Target, a response regulator from an Anaerolineae bacterium: MRTYIVTDQPQLQSAIQFLLDHQPHFSVVDSIDQKNFILPQIEAAPPELILLDWDMLGQATIELLEMLSLLEEQPKVLVFSLRPEVERVALQAGANVFICKSDSPEKLVKVLRKLIEPEIQP

Starting minibinder: SIEEEADKLEKQIEKLIKEIKKKGIKSEKAAQIAYAANILIVIAKEGGAVDLEKFRKYRDELEEFL

In silico complex, binder last:
């Protein structure tokens, strides 16, 4: 799963990269740390998964999620934030999952693994 | 001060993580500890609570991989 990391915190980018290097089926192919480069890069080379730091963009994250929902091939989006109250807004705007940054790394790994599992309908 | 001690511990943690990566140590546990430690750094930089005990714990745990 081709993955973009979108955060302006280099410590967080490095930590997520290191964590994903130990997870099968994930490949971090880009990291974006500037607001102006997010949409151009997604349009030039569409990812399959975006790890999106809400605390980088604040409310502008909603507009980004809405624009991503208009793509023909929509990436899966995991939003993460220090603010647990963001979960409802992020999901309503189109995020597939939400993680609080203070949640355990094991929870992040579990959620990421669920994103690559196909939904099974009875 | 708490802020000065946190900044010192942050720099120690960053150095340890760089050395773990340079040595090619492939450990999911080390990556998970590095993630948790970097979250504490982010919390401190954004004006949140500073938990020096956890900073020291993660520093010591990361050092054990070297």
């Amino acid at each position: 799963m081709r993955t973009y990391i979108v955060t302006d915190q280099p410590q967080l980018q490095s930590a997520i990269q290191f964590l994903l290097d130990h997870q099968p089926h994930f490949s971090v192919v880009d990291s974006i740390d500037q607001k102006n480069f997010i949409l151009p890069q997604i349009e030039a080379a569409p990812p399959e998964l975006i790890l999106l730091d809400w605390d980088m963009l604040g409310q502008a994250t909603i507009e980004l999620l809405e624009m991503l929902s208009l793509l023909e091939e929509q990436p899966k989006v995991l939003v993460f934030s220090l603010r647990p109250e963001v979960e409802r807004v992020a999901l309503q705007a189109g995020a597939n999952v939400f993680i609080c940054k203070s949640d355990s790394p094991e929870k992040l790994v579990k959620v990421l693994r669920k994103l690559i599992e196909p939904e099974i309908q009875p | 001060s708490i802020e000065e001690e946190a900044d010192k511990l942050e720099k120690q943690i960053e150095k340890l993580i760089k050395e773990i990566k340079k040595k090619g140590i492939k450990s999911e546990k080390a990556a998970q500890i590095a993630y948790a430690a970097n979250i504490l750094i982010v919390i401190a930089k954004e004006g949140g609570a500073v938990d020096l005990e956890k900073f020291r714990k993660y520093r010591d745990e990361l050092e054990e991989f070297l």

All structures and binding effects described here are predicted by computation, and none is an experimental measurement.

## Candidate 1: Q32T

Q32, in the binder's second helix, rests against target P105 and E106. The Q32T swap is predicted to weaken affinity, and the model finds no reliable binding arrangement. Threonine is shorter than glutamine and less suited to a helix, so it may fail to reach this patch. The starting design remains the template, the best design so far.

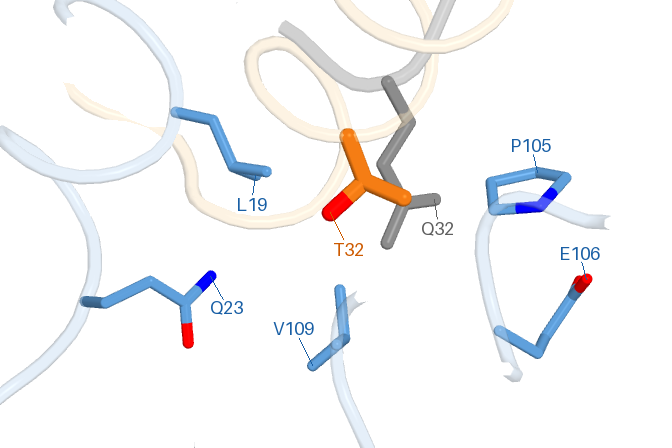
Q32T near target L19, Q23, P105, E106 and V109, with the old side chain in gray, the new one in orange and target residues in blue. The close-ups each come from a single predicted structure, whose polar contacts are dashed; a bond that most other predictions lack is treated as absent in the text.

## Candidate 2: E3K

E3K reverses a charge early in the binder's first helix, where E3 has no lasting contact with the target. In the model, the candidate performs like the template. K3 is also clear of the target, which probably explains the tolerance, although binder N38 loses its contact with target Q11. The template keeps E3.

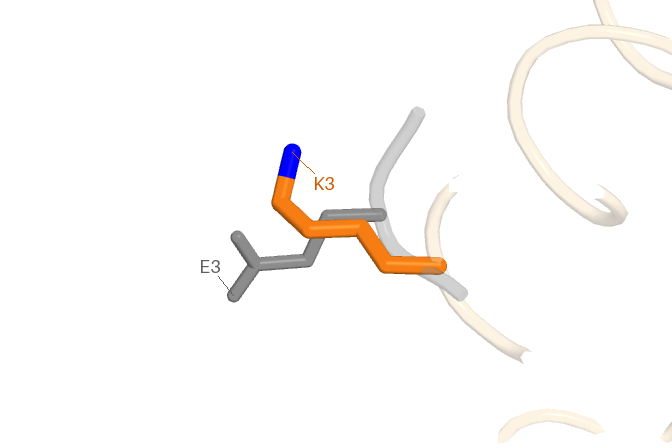
E3K, with no target residue near enough to draw.

## Candidate 3: A44R

Binder A44 lies in the second helix and does not consistently touch the target. Introduced into the binder, A44R improves the predicted affinity. The arginine makes no steady contact either, but its neighbor K45 gains a hydrogen bond to target Q11. The benefit therefore seems indirect, perhaps through a small adjustment of this end of the helix. This candidate becomes the template.

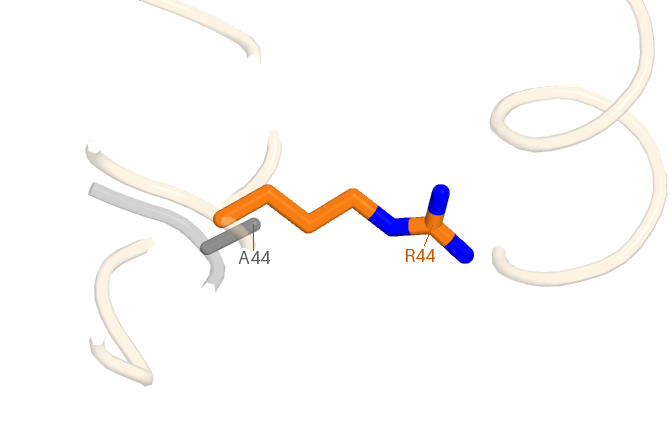
A44R, with no target residue close by.

## Candidate 4: A36T

A36T enlarges a second-helix alanine that has no regular partner on the target. Predicted affinity following the swap turns out about the same. T36 just grazes target P105, while binder A31 loses contact with target H22. There appears to be room for threonine but little to gain from it, and the swap is not kept.

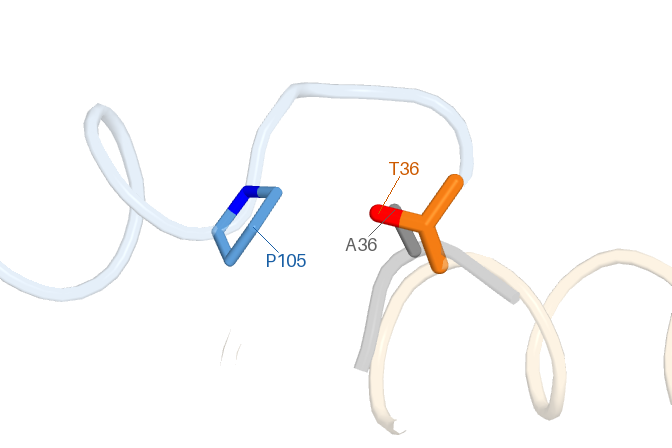
A36T beside target P105.

## Candidate 5: K18E

K18E replaces a first-helix lysine that makes no stable contact with the target. With this swap included, the binder is expected to track the template closely. E18 also stays out of the interface, so the charge here probably matters little. The template is unchanged.

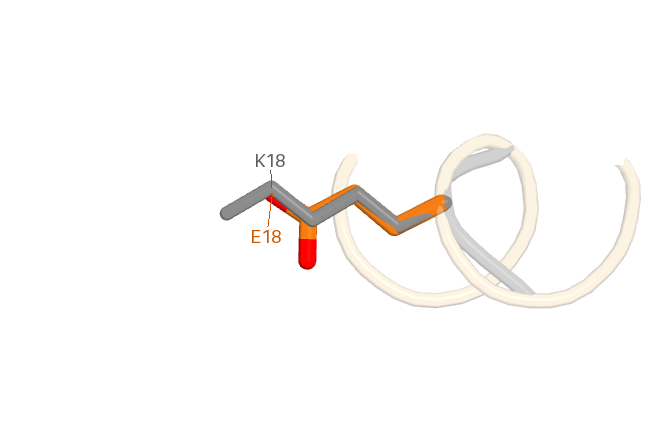
K18E, with no target residue in drawing range.

## Candidate 6: Q32K

In the current template, binder Q32 touches only target P105. Q32K is predicted to improve affinity. The lysine lies against both P105 and E106, and farther along the helix binder E46 gains a salt bridge to target K101.

Lysine's long chain can cover the proline ring while bringing positive charge toward the acidic E106, although no salt bridge is seen between them. Together with the threonine result, this suggests that position 32 rewards reach. Q32K joins A44R in the template.

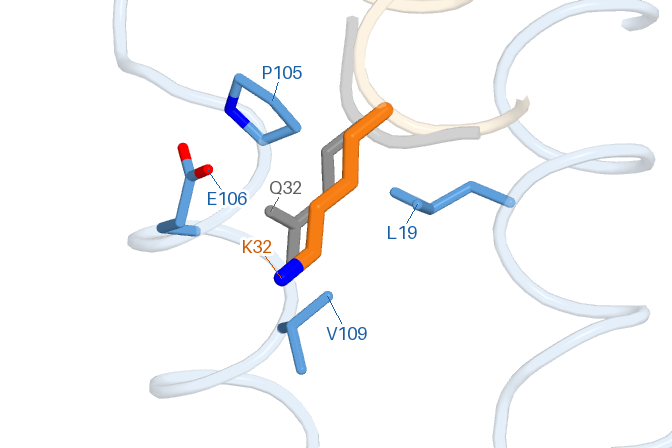
Q32K near target L19, P105, E106 and V109.

## Candidate 7: I41W

I41W puts a large aromatic ring in the second helix, where binder I41 sits against target Q11. The candidate underperforms the template in the prediction. W41 still touches Q11, and binder Y35 adds a contact with target I16. However, binder K45 loses its hydrogen bond to Q11, and binder E46 loses its salt bridge to target K101 while moving away from the like-charged target D55. The ring may displace this end of the helix, at a net cost. I41 stays.

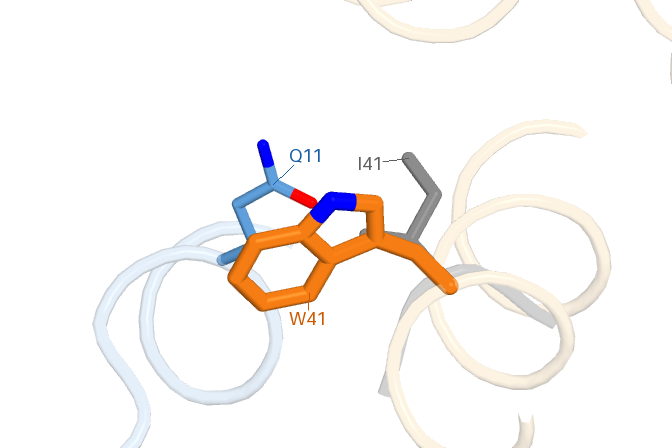
I41W beside target Q11.

## Candidate 8: N38L

Binder N38, in the middle of the second helix, contacts target Q11 and A15. With N38L introduced, the computed affinity improves. Leucine retains both contacts and adds target S14. Elsewhere, binder I17 meets target F18, binder I43 meets target S102, and binder E46 shifts from target L82 to lie against K101.

Leucine favors a helix more than asparagine does and has no polar amide to bury, so it probably fits better against the methyl group of A15. The template now carries A44R, Q32K and N38L.

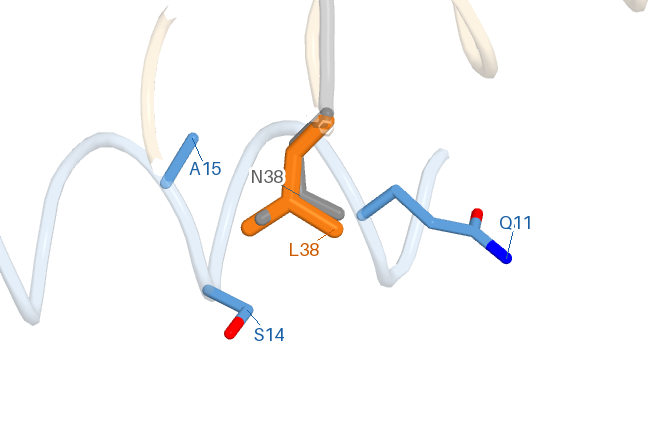
N38L with target Q11, S14 and A15.

## Candidate 9: E10D

E10D shortens an acidic side chain in the binder's first helix that has no persistent target contact. Predicted affinity turns out lower. D10 is likewise away from the target, so the contacts do not explain the loss. Aspartate's weaker preference for helices is one possible cause. E10 is retained.

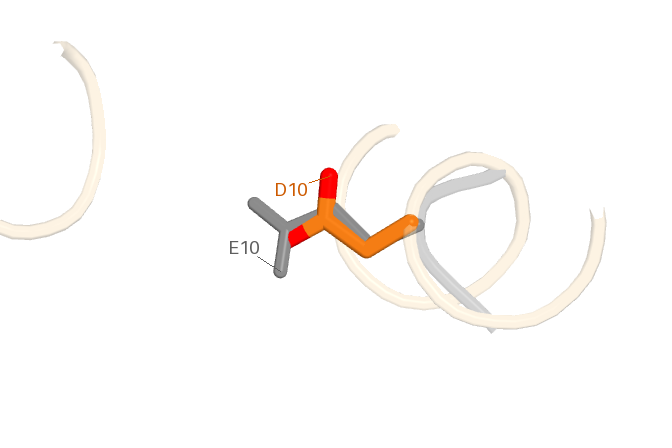
E10D, with no target residue near enough to show.

## Candidate 10: K18E

K18E is applied to the updated template, in which binder K18 still lacks a steady target contact. With the swap in place, the binder is expected to stay level with the template. The glutamate again finds no partner, supporting the view that this position accepts either charge. The swap is not carried forward.

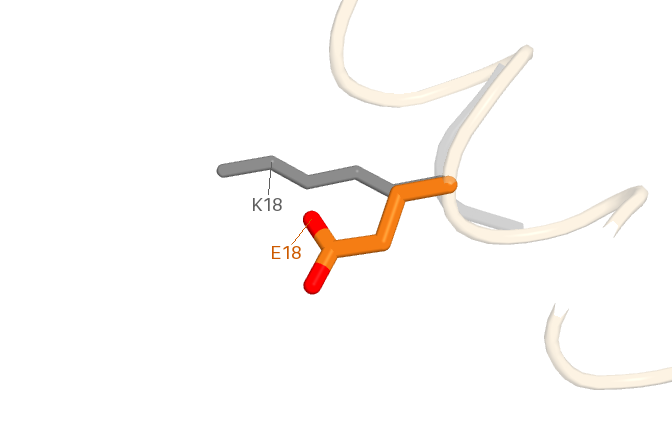
K18E in the updated template, with no target residue nearby.

## Candidate 11: K26F

K26, in the loop between the binder's first two helices, only brushes target H22. K26F leaves the predicted affinity essentially as it is. The phenylalanine settles against target F18, and its backbone forms a hydrogen bond to H22. Binder L38 also gains target F18, and binder V42 gains target K101.

Against this, hydrogen bonds from binder K21 to target S14 and from the binder S27 backbone to H22 disappear, as does the contact of binder A31 with H22. Gains and losses apparently cancel, and the template keeps K26.

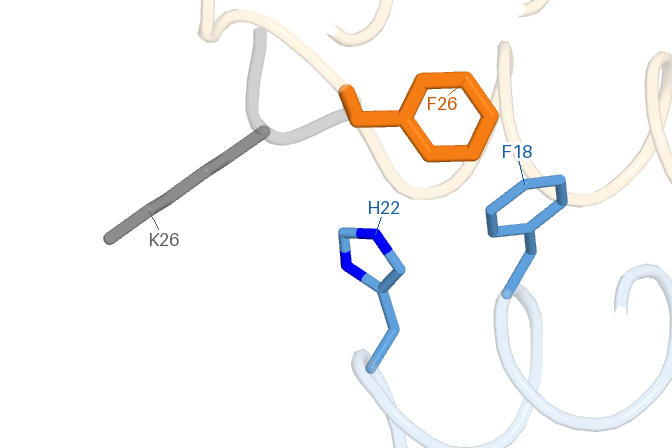
K26F with target F18 and H22.

## Candidate 12: Y35R

Y35R replaces a second-helix tyrosine that lies against target A15, L19, P105 and L108. The modelled candidate falls far below the template, and no dependable bound structure emerges. These target residues form a nonpolar patch, where arginine would probably bury a charge without a partner and lose the broad contact of the ring. Y35 is kept.

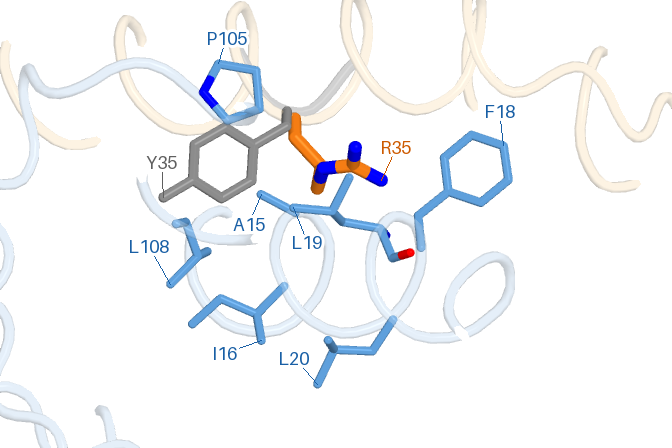
Y35R overlaid on the template's pose, near target A15, I16, F18, L19, P105 and L108.

## Candidate 13: V42K

Binder V42, in the second helix, nestles among target Q9, Q11 and L12. Introducing V42K severely compromises the predicted affinity, and the model cannot place the binder with confidence. A long, charged side chain is probably a poor fit for this close space beside L12, and repulsion from target K101 may add to the cost. The template keeps its valine.

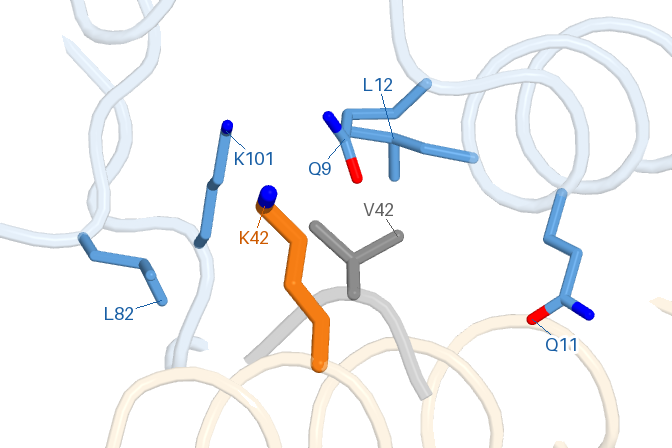
V42K among target Q9, Q11, L12, L82 and K101.

## Candidate 14: Y35A

Y35A removes the binder ring that spans target A15, L19, P105 and L108. Computed affinity turns out lower. Alanine keeps A15 and L19 but no longer reaches P105 or L108. Binder A36, L38 and I39 pick up target P105, F18 and A15, respectively, while binder K32 loses P105 and the hydrogen bonds from binder K21 and S27 are lost.

The binder seems to settle around the gap without making up for it. The loss is milder than with arginine, suggesting that underfilling this patch costs less than placing a charge in it. The swap is dropped.

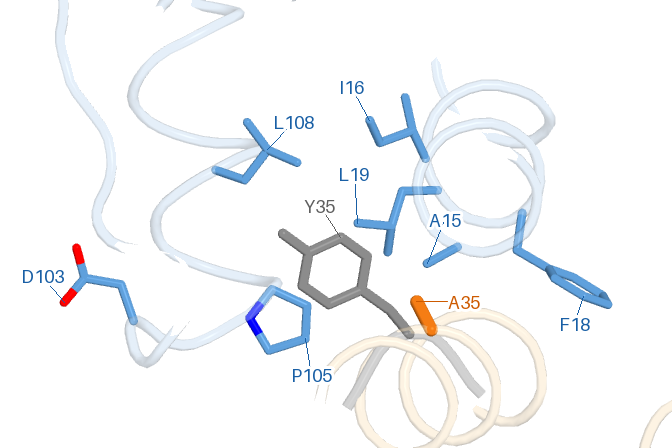
Y35A near target A15, I16, F18, L19, P105 and L108.

## Candidate 15: L38F

L38F enlarges the binder leucine that touches target Q11, S14 and A15. With it included, the binder is expected to underperform the template by a wide margin. Phenylalanine keeps Q11 and A15 but loses S14. Binder V42 separates from target Q11 and L12, and binder I43 from target S102.

New contacts, from binder I39 to target K101 and from binder E46 to target Q9 and L82, do not appear to compensate. The rigid ring probably props the helix out of position, so hydrophobicity alone is not enough here. L38 stays.

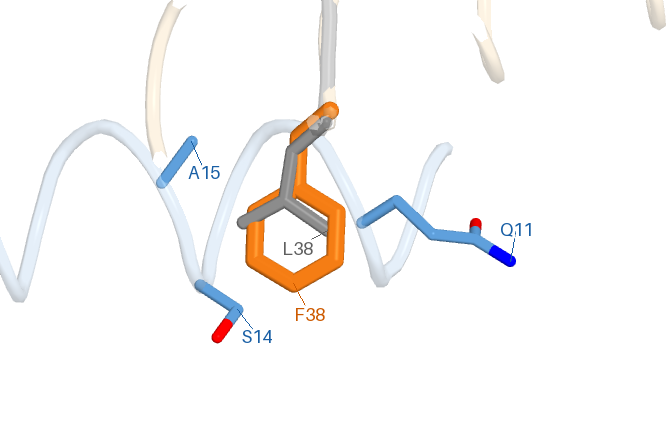
L38F with target Q11, S14 and A15.

## Candidate 16: I41A

I41A trims the binder isoleucine that leans on target Q11. The swap is predicted to weaken affinity. Alanine scarcely reaches Q11, binder V42 loses target Q9, and the hydrogen bonds from binder K45 to Q11 and from binder K21 to target S14 disappear. Since tryptophan also fares worse, a medium-sized side chain seems best able to support the contacts around Q11. The template is unchanged.

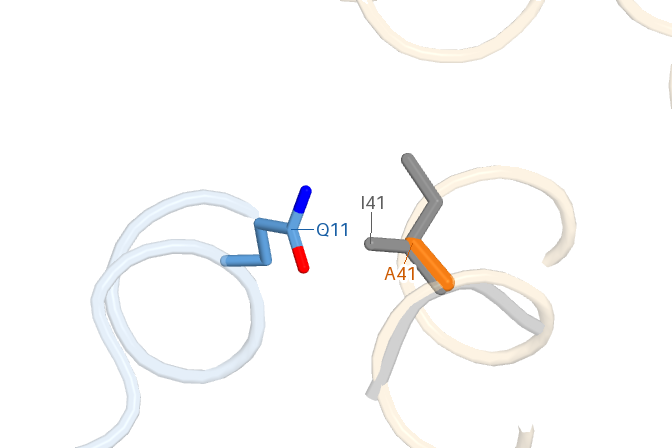
I41A beside target Q11.

## Candidate 17: V42W

V42W places tryptophan where binder V42 meets target Q9, Q11 and L12. In the prediction, the candidate performs far worse than the template and has no well-defined binding mode. Tryptophan is largely nonpolar, so its bulk is the likely problem, and excess size may also explain the lysine result. The swap is discarded.

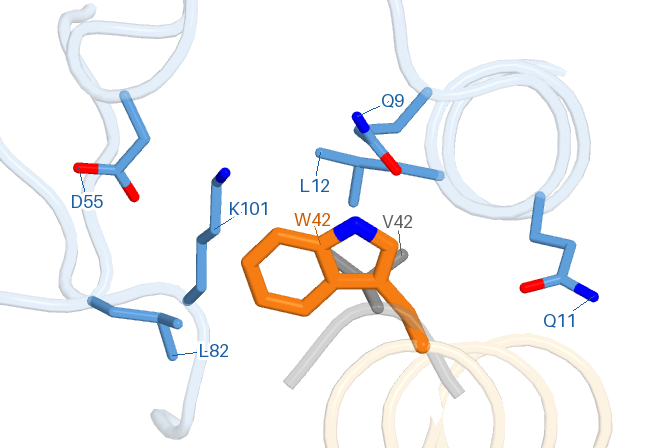
V42W among target Q9, Q11, L12, D55, L82 and K101.

## Candidate 18: V42A

V42A shrinks the same binder valine, which contacts target Q9, Q11 and L12. Introduced into the binder, it sharply reduces the predicted affinity. Alanine makes only marginal contact with all three. Binder K45 moves against Q11 and binder E46 forms a hydrogen bond to Q9, but binder K21, E28 and I43 lose their links to target S14, H22 and S102, respectively.

With smaller and larger replacements both heavily penalized, this site appears to need a close match in size. V42 remains.

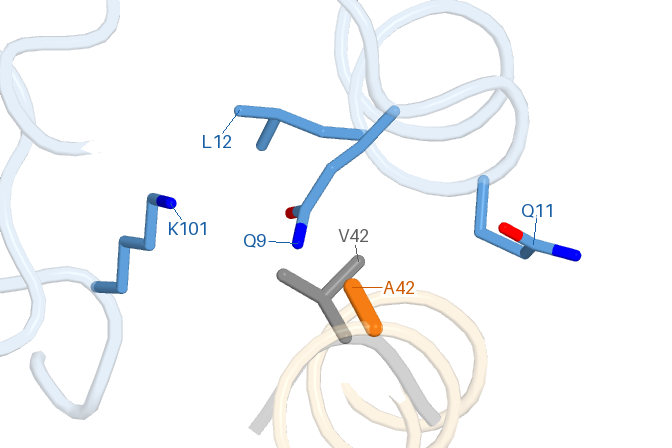
V42A among target Q9, Q11, L12 and K101.

## Candidate 19: E46P

E46P alters the end of the binder's second helix, where E46 lies against target K101 and forms a salt bridge with it, despite the nearby negative charges of target D53 and D55. Predicted affinity turns out much lower. Proline makes no lasting target contact, and binder V42, I43 and K45 lose their links to target Q9, S102 and Q11, respectively.

The swap removes the salt bridge and probably distorts the helix, and these effects cannot be separated here. E46 is kept.

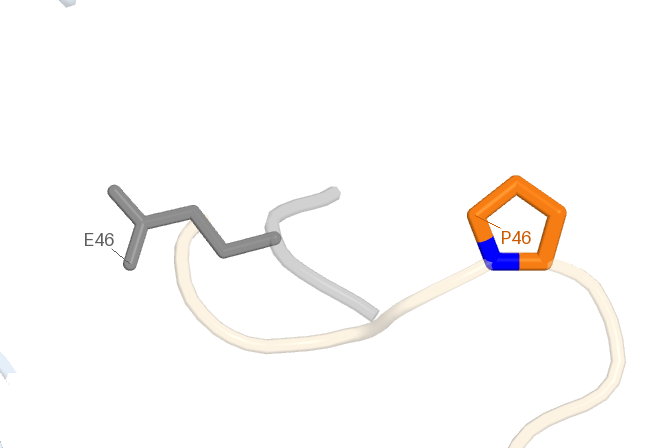
E46P, with the earlier binder overlaid on the new pose and no target residue close enough to draw.

## Final design and target preferences

The best design is candidate 8, which combines Q32K, N38L and A44R and is predicted to bind far better than the starting design.

Final sequence: SIEEEADKLEKQIEKLIKEIKKKGIKSEKAAKIAYAALILIVIRKEGGAVDLEKFRKYRDELEEFL

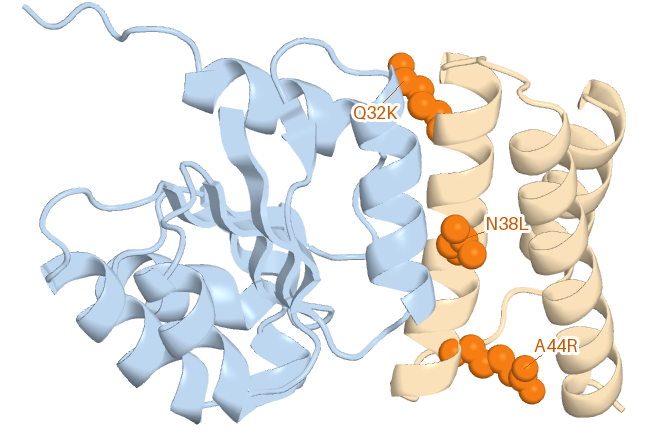
The final complex, with the target in pale blue, the binder in pale orange and the changed side chains as orange spheres.

The predictions favor an interface carried by the binder's second helix. Position 35 suits a broad aromatic side chain, tyrosine here, over target A15, L19, P105 and L108. Position 42 is the least tolerant tested, preferring compact valine against target Q9, Q11 and L12. Medium aliphatic residues fare best between them, with leucine at 38 against target Q11, S14 and A15, and isoleucine at 41 against Q11.

Longer, charged side chains are favored around this core: lysine at 32 beside target P105 and E106, glutamate at 46 paired with target K101, and arginine at 44, which seems to act indirectly. Binder E14 and K45 form hydrogen bonds to target Q11, and binder I17, K21, A31 and A34 surround target F18, but these positions are untested. Binder positions 3 and 18 tolerate charge reversal.

The predictions argue against large rings at binder positions 38, 41 and 42, alanine or positive charge at 35 and 42, and alanine at 41. They also disfavor threonine at 32, proline at 46 and, even away from the interface, aspartate at 10.